# Substitutions in an antibody Fv against a Rap1a/Tai family immunity protein

The target is a Rap1a/Tai family immunity protein from Roseibium.

Target sequence: MRTFGLAVAACALVTLMDAKPAHALSGNDLFSACQYGRPVSKDVCYGYVVGALAQISAGRQQAQRDGTDYPWNICISNEYSYKQYVELFVAYLGDNKAQRHIDASWLFLSAMEDAIPCN

Starting Fv, with heavy (H:) and light (L:) chains each numbered sequentially: VH: EVQLVQSGAEVKKPGSSVKVSCKASGGGILYASISWVRQAPGQGLEWMGGILPVIGMINYAQKFQGRVTITADESTSTAYMELSSLRSEDTAVYYCARFPGGMDDPDDAHPSWGQGTLVTVSS VL: NFMLTQPHSVSESPGKTVTISCTRSSGSIRKNYVYWYQQRPGSAPTTVIYRNDKRPSGVPDRFSGSIDSSSNSASLTISGLKTEDEADYYCQSLDISRQQWVFGGGTKLTVL

Predicted starting complex, target first:
Amino acid sequence: MRTFGLAVAACALVTLMDAKPAHALSGNDLFSACQYGRPVSKDVCYGYVVGALAQISAGRQQAQRDGTDYPWNICISNEYSYKQYVELFVAYLGDNKAQRHIDASWLFLSAMEDAIPCN
Amino acid sequence: EVQLVQSGAEVKKPGSSVKVSCKASGGGILYASISWVRQAPGQGLEWMGGILPVIGMINYAQKFQGRVTITADESTSTAYMELSSLRSEDTAVYYCARFPGGMDDPDDAHPSWGQGTLVTVSS
Amino acid sequence: NFMLTQPHSVSESPGKTVTISCTRSSGSIRKNYVYWYQQRPGSAPTTVIYRNDKRPSGVPDRFSGSIDSSSNSASLTISGLKTEDEADYYCQSLDISRQQWVFGGGTKLTVL
């Protein structure tokens, strides 16, 4: 009896390409990413903050088009650099250690309501 | 040091449009804030609007809403301001200003200004 | 929304100290950073103070910025006044609720 090795090769290719389980980034994940000096961690941190700010901007514009109120008291300011937005977020995470295990998106919104309210 | 070089002076007729460019060198515009400010002869500084290119946020002063368009081309590090339906009172020097915000900007980076573009609107 | 009010003009002798005020009409002066720009005749503005009290490299340390909550104002102080300091000076802040920039009306400094 001859056995074909095709099934073994296919299984090896699948295991080489498997992805880690997806989960929402926590405040702890961002607290770590935003403080390390390695290029990959810096890119993850800046990419997260820029993406979150872009979503706030888009949500506010959509509420204006719909004639509805935007639910968060956050007004993005041209006077902060994105490095400064990162610093505001990291400071909030440092001050809220007990909450860092929850989703980073919730913590970011809370941090921005604290730092840049419309009033 | 970031330098902003603006397009040259223009003479325009009433009712036409003008588009002023602002090219950044020594730094990018993608993560920066670019604002446009004008100054009529003998007058103070007047903010017209600004753009944060990376998040797609554009704000206009209410006075210019509907006549001003601000854009950015990240591939050329160039911002633009277009003012339509020109009138004689639009005769002014038009400035761009860059507020730093990029990942590579130093912590002590500060706003820089272009040299200005004179736009003269006359018959 | 708010306004920033500056004196129209100030004058002082060389070697003396001058203070230019910038008063915010509503909301706290501390809510948003204040910037100060110098503009000499025929020239573009240049930044002399950013984020309330910081000096760009190359700006002399005789230039200083400050905030006073009790008068709801910012101040630009120039000590050891020189004739080359003769210029127009503008304060600027952000109306964050309207996402609009606000300039003061400008102050002409004359050095006699």
């Amino acid at each position: 009896m001859r056995t074909f090795g095709l099934a073994v090769a296919a299984c090896a290719l699948v295991t080489l390409m498997d992805a880690k389980p997806a989960h929402a980034l926590s405040g702890n994940d961002l607290f770590s990413a935003c403080q390390y000096g390695r290029p990959v961690s810096k890119d993850v941190c800046y990419g997260y903050v820029v993406g979150a700010l872009a979503q706030i901007s888009a949500g506010r514009q959509q509420a204006q088009r719909d004639g509805t109120d935007y639910p968060w008291n956050i007004c993005i300011s041209n006077e902060y650099s994105y490095k400064q937005y990162v610093e505001l977020f990291v400071a909030y995470l440092g001050d809220n250690k007990a909450q860092r295990h929850i989703d980073a998106s919730w913590l970011f919104l809370s941090a921005m309501e604290d730092a840049i309210p419309c009033n | 040091e970031v330098q902003l070089v603006q397009s040259g002076a223009e003479v325009k007729k009433p009712g036409s449009s003008v588009k002023v460019s602002c090219k950044a060198s020594g730094g990018g515009i993608l993560y920066a804030s670019i604002s446009w400010v004008r100054q009529a002869p003998g007058q103070g500084l007047e903010w017209m609007g600004g753009i944060l290119p990376v998040i797609g946020m554009i704000n206009y002063a209410q006075k210019f809403q509907g006549r001003v368009t601000i854009t950015a081309d990240e591939s050329t590090s160039t911002a633009y301001m277009e003012l339509s339906s020109l009138r004689s009172e639009d005769t002014a020097v038009y400035y761009c200003a860059r507020f730093p915000g990029g990942m590579d900007d130093p912590d002590d980076a500060h706003p820089s200004w272009g040299q200005g573009t004179l736009v003269t609107v006359s018959s | 929304n708010f306004m920033l009010t500056q004196p129209h003009s100030v004058s002082e002798s060389p070697g003396k100290t001058v203070t230019i005020s910038c008063t915010r009409s509503s909301g706290s002066i501390r809510k948003n950073y204040v910037y100060w720009y110098q503009q000499r005749p025929g020239s573009a503005p240049t930044t002399v103070i950013y984020r309330n009290d910081k000096r760009p490299s190359g700006v002399p340390d005789r230039f200083s910025g400050s905030i006073d909550s009790s008068s709801n104002s910012a101040s630009l102080t120039i000590s050891g006044l020189k004739t080359e300091d003769e210029a127009d000076y503008y304060c600027q802040s952000l109306d964050i609720s309207r996402q609009q920039w606000v300039f003061g009306g400008g102050t002409k400094l004359t050095v006699l």

All structures and outcomes here are computed predictions rather than measurements.

## Trial 1: H:I55V

With H:I55V in CDR-H2, the modelled interaction gets weaker. Valine keeps isoleucine's branched, nonpolar character but is one carbon smaller. Neither version is placed reliably on the target, so contacts cannot explain the loss. The starting design remains the incumbent, the best design so far.

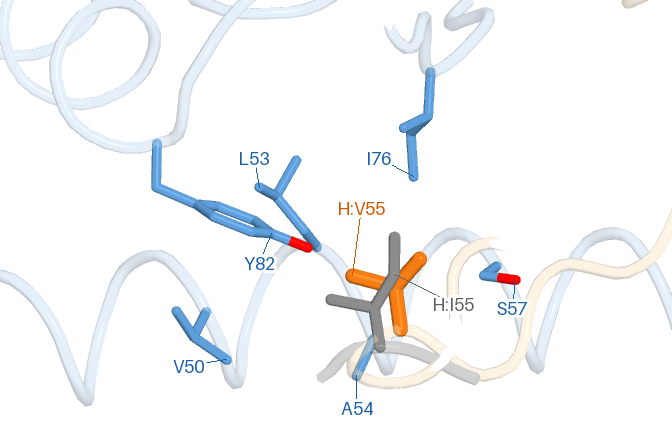
H:I55V, with the old side chain in gray, the new one in orange, and target residues including L53, A54 and Y82 in blue. These views use one predicted model apiece and draw its polar contacts as dashes; only those that persist from model to model count as bonds in the text.

## Trial 2: H:G101E

H:G101E, in CDR-H3, scores below the incumbent and is dropped. Glutamate adds bulk and negative charge while restricting a flexible backbone. With the docking uncertain before and after, these effects cannot be told apart.

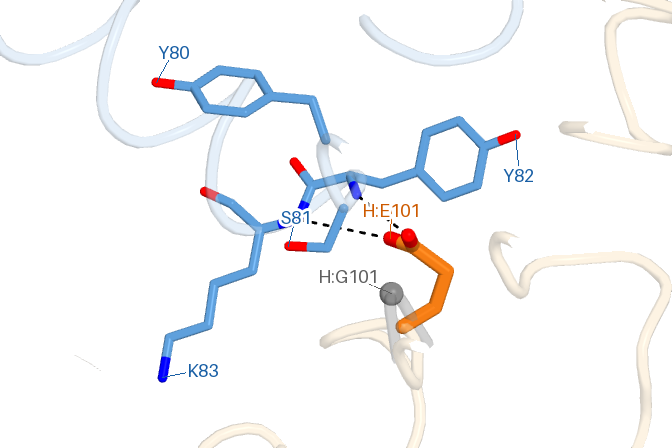
H:G101E with target Y80, S81, Y82 and K83.

## Trial 3: L:K31F

The CDR-L1 substitution L:K31F comes out behind in the prediction. It trades a flexible, positively charged side chain for an aromatic ring, but there is no dependable structure to show why that hurts. Lysine stays.

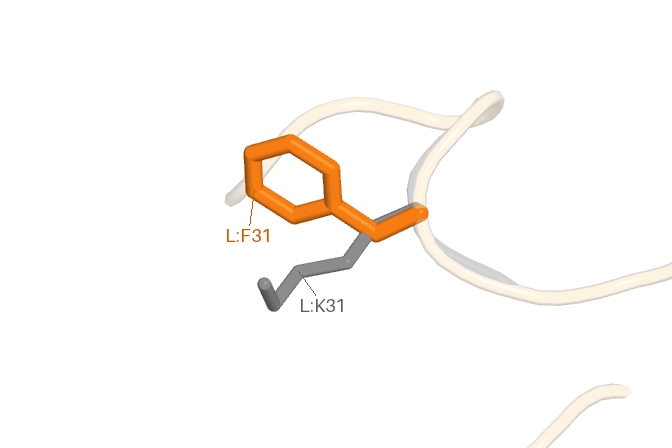
L:K31F, with the old binder laid onto the new pose and no target residue near enough to draw.

## Trial 4: H:D107Y

By the model, H:D107Y makes the Fv less likely to bind. Tyrosine removes a negative charge from CDR-H3 and needs much more room. Neither complex is clear enough to identify a partner for this position, and aspartate is retained.

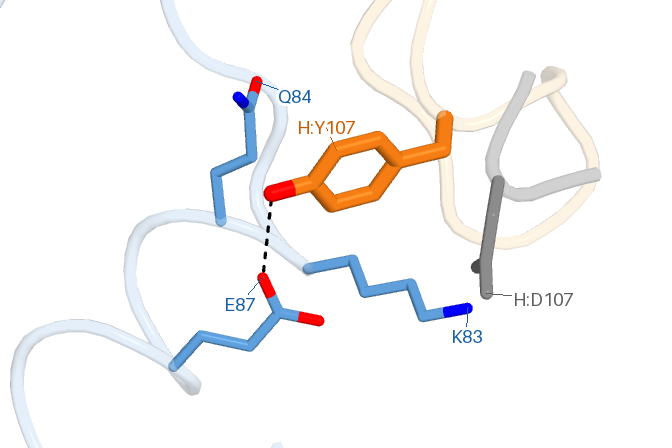
H:D107Y with target K83, Q84 and E87.

## Trial 5: H:I55M

H:I55M scores below the incumbent. Both the smaller valine and the longer, unbranched methionine now trail isoleucine, which suggests that shape matters here as well as hydrophobicity. The binding geometry is still too uncertain to check that idea.

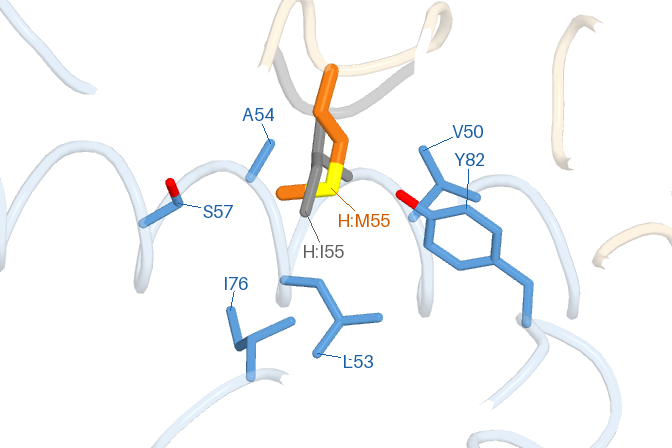
H:I55M among target V50, L53, A54, S57, I76 and Y82.

## Trial 6: L:I96F

The modelled interaction weakens with L:I96F in CDR-L3. A rigid ring may be harder to accommodate than isoleucine, although neither design yields trustworthy contacts to support this. The starting sequence is still the incumbent.

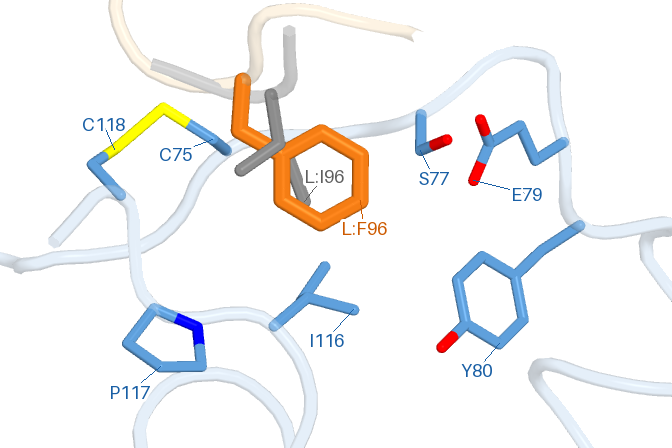
L:I96F with target residues including C75, S77, E79 and C118.

## Trial 7: L:Q99W

L:Q99W, also in CDR-L3, comes out ahead in the prediction and is carried forward. With glutamine the Fv has no reliable placement. With tryptophan it has one, in which the new side chain just grazes target I76.

A large indole offers more surface to bury and has fewer ways to move than glutamine. So light a touch hardly explains the gain, however, and the ring may also help by shaping its own loop.

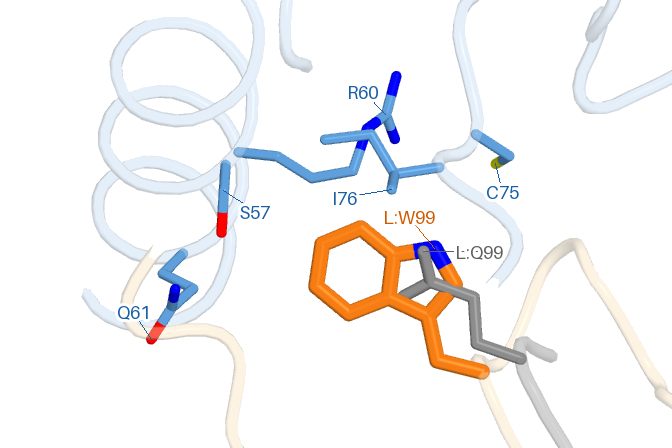
L:Q99W with target S57, R60, Q61, C75 and I76.

## Trial 8: H:L52M

Adding H:L52M in CDR-H2 makes the modelled interaction far stronger. Leucine rests against target N78 alone, whereas methionine lies across I76, S77, N78 and Y82. Nearby, H:I55 gives up its contact with target I76.

The two side chains are similar in size and both nonpolar, so shape is the likely difference. Unbranched, flexible methionine can apparently follow the target loop and reach the helix at Y82, where forked leucine cannot. The incumbent now carries H:L52M/L:Q99W.

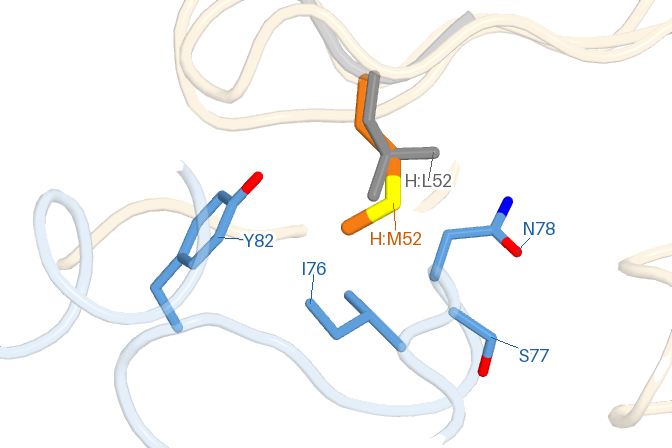
H:L52M with target I76, S77, N78 and Y82.

## Trial 9: H:V54S

H:V54S, in CDR-H2, scores below the new incumbent. Valine sits against target V50 and Y82, and serine replaces that packing with a hydrogen bond to Y82. H:I55 regains target I76 and the H:G56 backbone bonds to target Q61, but L:W99 loses its packing against target S77 and its hydrogen bond to N78.

A hydroxyl must give up water to bond at an interface, so the new bond probably does not repay the lost nonpolar contact. Valine is kept.

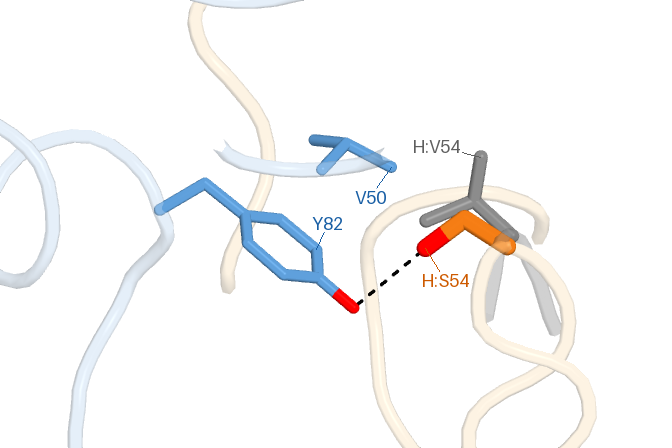
H:V54S beside target V50 and Y82.

## Trial 10: H:V54L

H:V54L leaves the prediction about level. Leucine covers the same target residues as valine, V50 and Y82, and its extra carbon finds no new partner. Together with the serine result, this suggests that the patch needs a nonpolar side chain but allows some latitude in size. The incumbent stands.

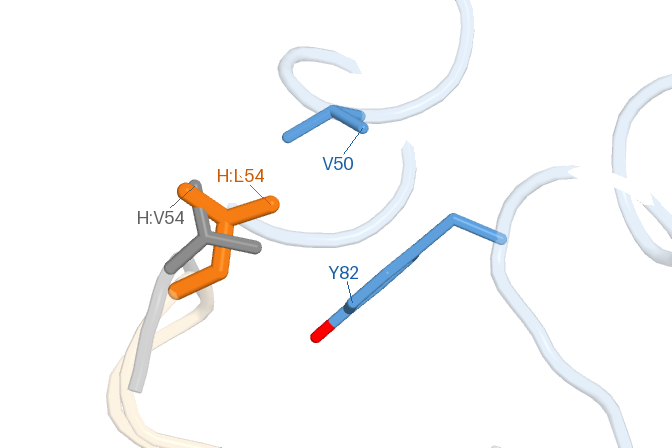
H:V54L beside target V50 and Y82.

## Trial 11: L:I96V

L:I96V scores about the same as the incumbent and is not adopted. Isoleucine touches target C75, while valine meets S77 and E79 instead. L:S97 gains contact with target C118, but hydrogen bonds disappear between H:S33 and target N78 and between L:K31 and the target P117 backbone.

The gains and losses seem to cancel. This position may accept modest aliphatic groups more readily than a ring, though phenylalanine was tested only in the starting design.

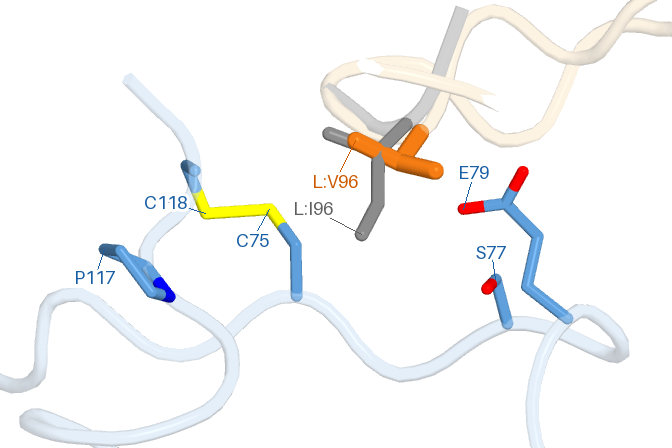
L:I96V with target C75, S77, E79, P117 and C118.

## Trial 12: H:Y31I

With H:Y31I in CDR-H1, the Fv is far less likely to bind, by the model. Tyrosine lies against target Y82, and with isoleucine the complex no longer has a reliable arrangement. A short, branched side chain probably cannot reproduce the reach and broad surface of an aromatic ring. Tyrosine stays.

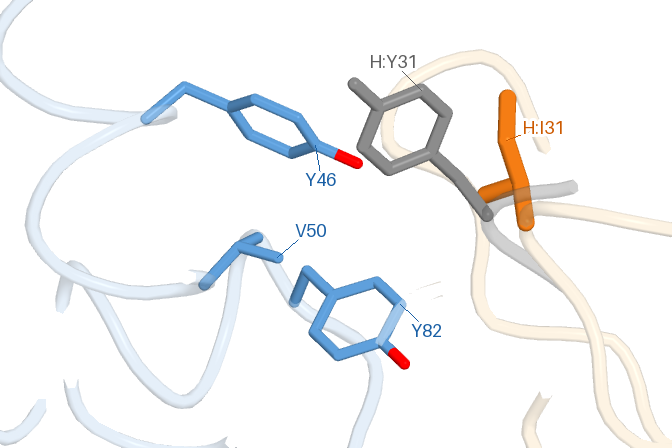
H:Y31I with target Y46, V50 and Y82.

## Trial 13: L:N32L

L:N32L, in CDR-L1, falls behind in the prediction and is set aside. Asparagine both touches target E79 and hydrogen-bonds to it, whereas leucine keeps only the packing. Elsewhere, H:I55 picks up target I76, and L:K31 shifts its hydrogen bond from the target backbone at P117 to C118.

The likely cost is covering a charged glutamate without offering it a polar partner. Leucine resembles asparagine in outline, but its side chain cannot donate a hydrogen bond.

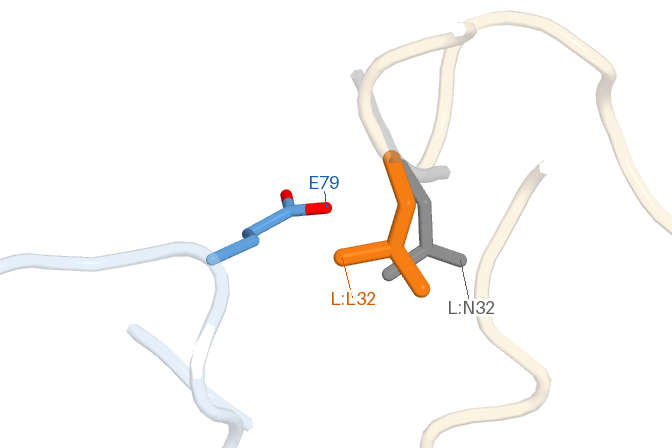
L:N32L beside target E79.

## Trial 14: H:M52N

H:M52N scores far below the incumbent. Methionine spans target I76, S77, N78 and Y82, while asparagine leaves the docking uncertain. Asparagine is forked like leucine and polar as well, so it plausibly lacks both the reach and the nonpolar surface that suit this site. Methionine is retained.

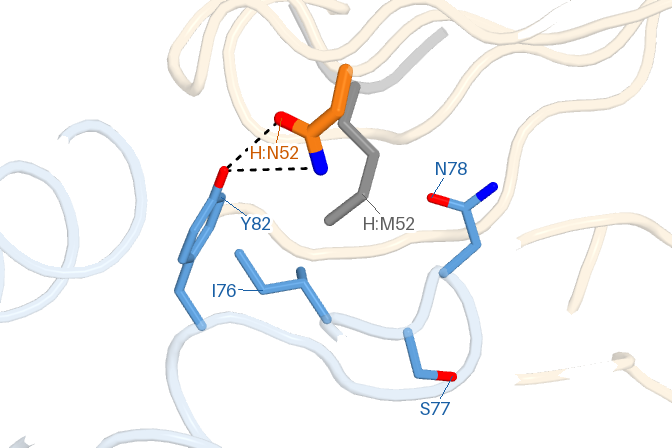
H:M52N with target I76, S77, N78 and Y82.

## Trial 15: H:G101H

The modelled interaction gets weaker with H:G101H. Glycine contributes only a backbone-to-backbone hydrogen bond with target Y82. Histidine keeps it, presses against target N78 and Y82, and bonds to the backbone of N78 and Y80. H:I55 and H:M103 also gain packing with target I76 and Y82 respectively, and the H:G56 backbone bonds to target Q61.

Against this, H:S33 loses its hydrogen bond and packing with target N78, and the salt bridge from H:D107 to target K83 breaks. Those losses, plus the cost of burying a polar ring, may outweigh the added contacts. The incumbent is unchanged.

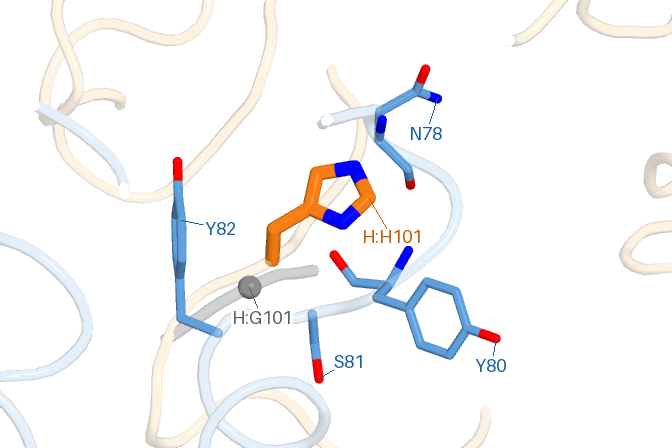
H:G101H with target N78, Y80, S81 and Y82.

## Trial 16: H:G101L

H:G101L scores above the incumbent and replaces it. Leucine preserves glycine's backbone bond with target Y82 and adds packing against N78, S81 and Y82. H:M57 gains contact with target S57, and H:M103 with target K83.

H:S33 loses its hold on target N78, as it does with histidine, but the H:D107 salt bridge survives. The space seems to suit a nonpolar side chain. That reading also fits the losses with histidine and glutamate, although glutamate was tested in the starting design.

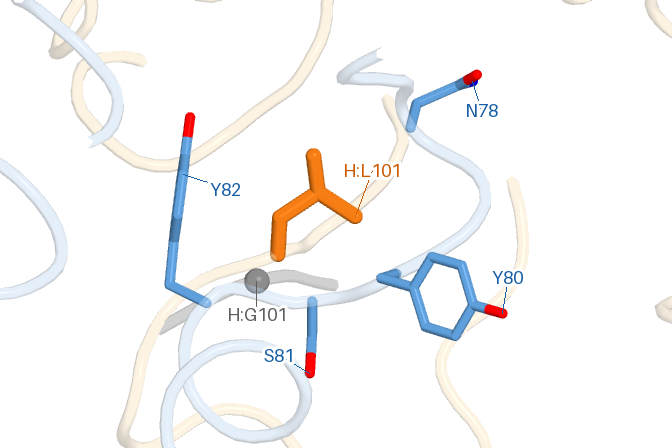
H:G101L with target N78, Y80, S81 and Y82.

## The final design: H:L52M/H:G101L/L:Q99W

The best design of the series carries H:L52M/H:G101L/L:Q99W. It comes out far ahead of the start in the prediction, and its interface is modelled with confidence.

Final sequence: VH: EVQLVQSGAEVKKPGSSVKVSCKASGGGILYASISWVRQAPGQGLEWMGGIMPVIGMINYAQKFQGRVTITADESTSTAYMELSSLRSEDTAVYYCARFPLGMDDPDDAHPSWGQGTLVTVSS VL: NFMLTQPHSVSESPGKTVTISCTRSSGSIRKNYVYWYQQRPGSAPTTVIYRNDKRPSGVPDRFSGSIDSSSNSASLTISGLKTEDEADYYCQSLDISRWQWVFGGGTKLTVL

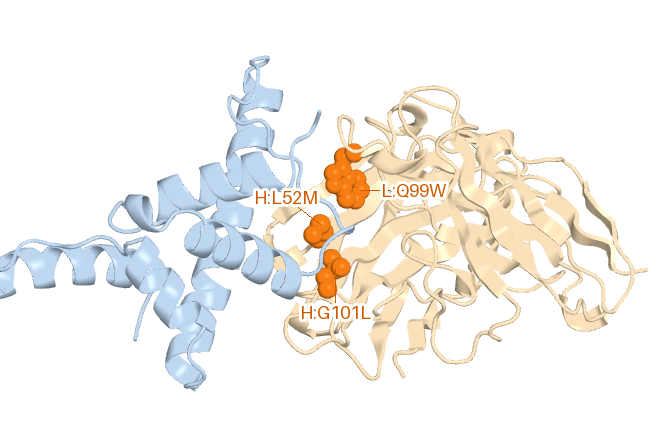
The whole final complex, with the target in pale blue, the binder in pale orange and the side chains changed by H:L52M/H:G101L/L:Q99W as orange spheres.

## What this target wants from a binder

The predictions favor a nonpolar, partly aromatic enclosure around target Y82, built from H:Y31, H:M52, H:V54, H:I55, H:L101 and H:M103. The largest effects point to an aromatic ring at H:31 and a long, flexible methionine at H:52, which also covers target I76 to N78. Valine or leucine serves at H:54 against target V50, and isoleucine is preferred at H:55 against target L53 and A54. At H:101, leucine adds packing while keeping the backbone bond to target Y82.

Around the target's charged residues, the predictions favor polar partners. H:D107 forms a salt bridge with target K83. Target E79 is held by hydrogen bonds from the L:Y33 backbone and, at its own backbone, from L:R51, which also bonds to target Q84. L:Y33 and L:L94 rest against E79 too, although neither they nor L:R51 were varied. Asparagine is preferred to leucine at L:32, even though its bond to target E79 is not among the final contacts.

Along the target's loops, the favored residues are tryptophan at L:99, which bonds to the target I76 backbone and lies against S77, and isoleucine or valine at L:96. L:K31 reaches the backbone of target N119.

The predictions argue most strongly against isoleucine at H:31 and a short polar residue at H:52. They also disfavor the polar or charged side chains tried at H:54 and H:101. Aromatic replacements at L:31, L:96 and H:107 fall behind as well, though that evidence comes only from the uncertainly docked starting design.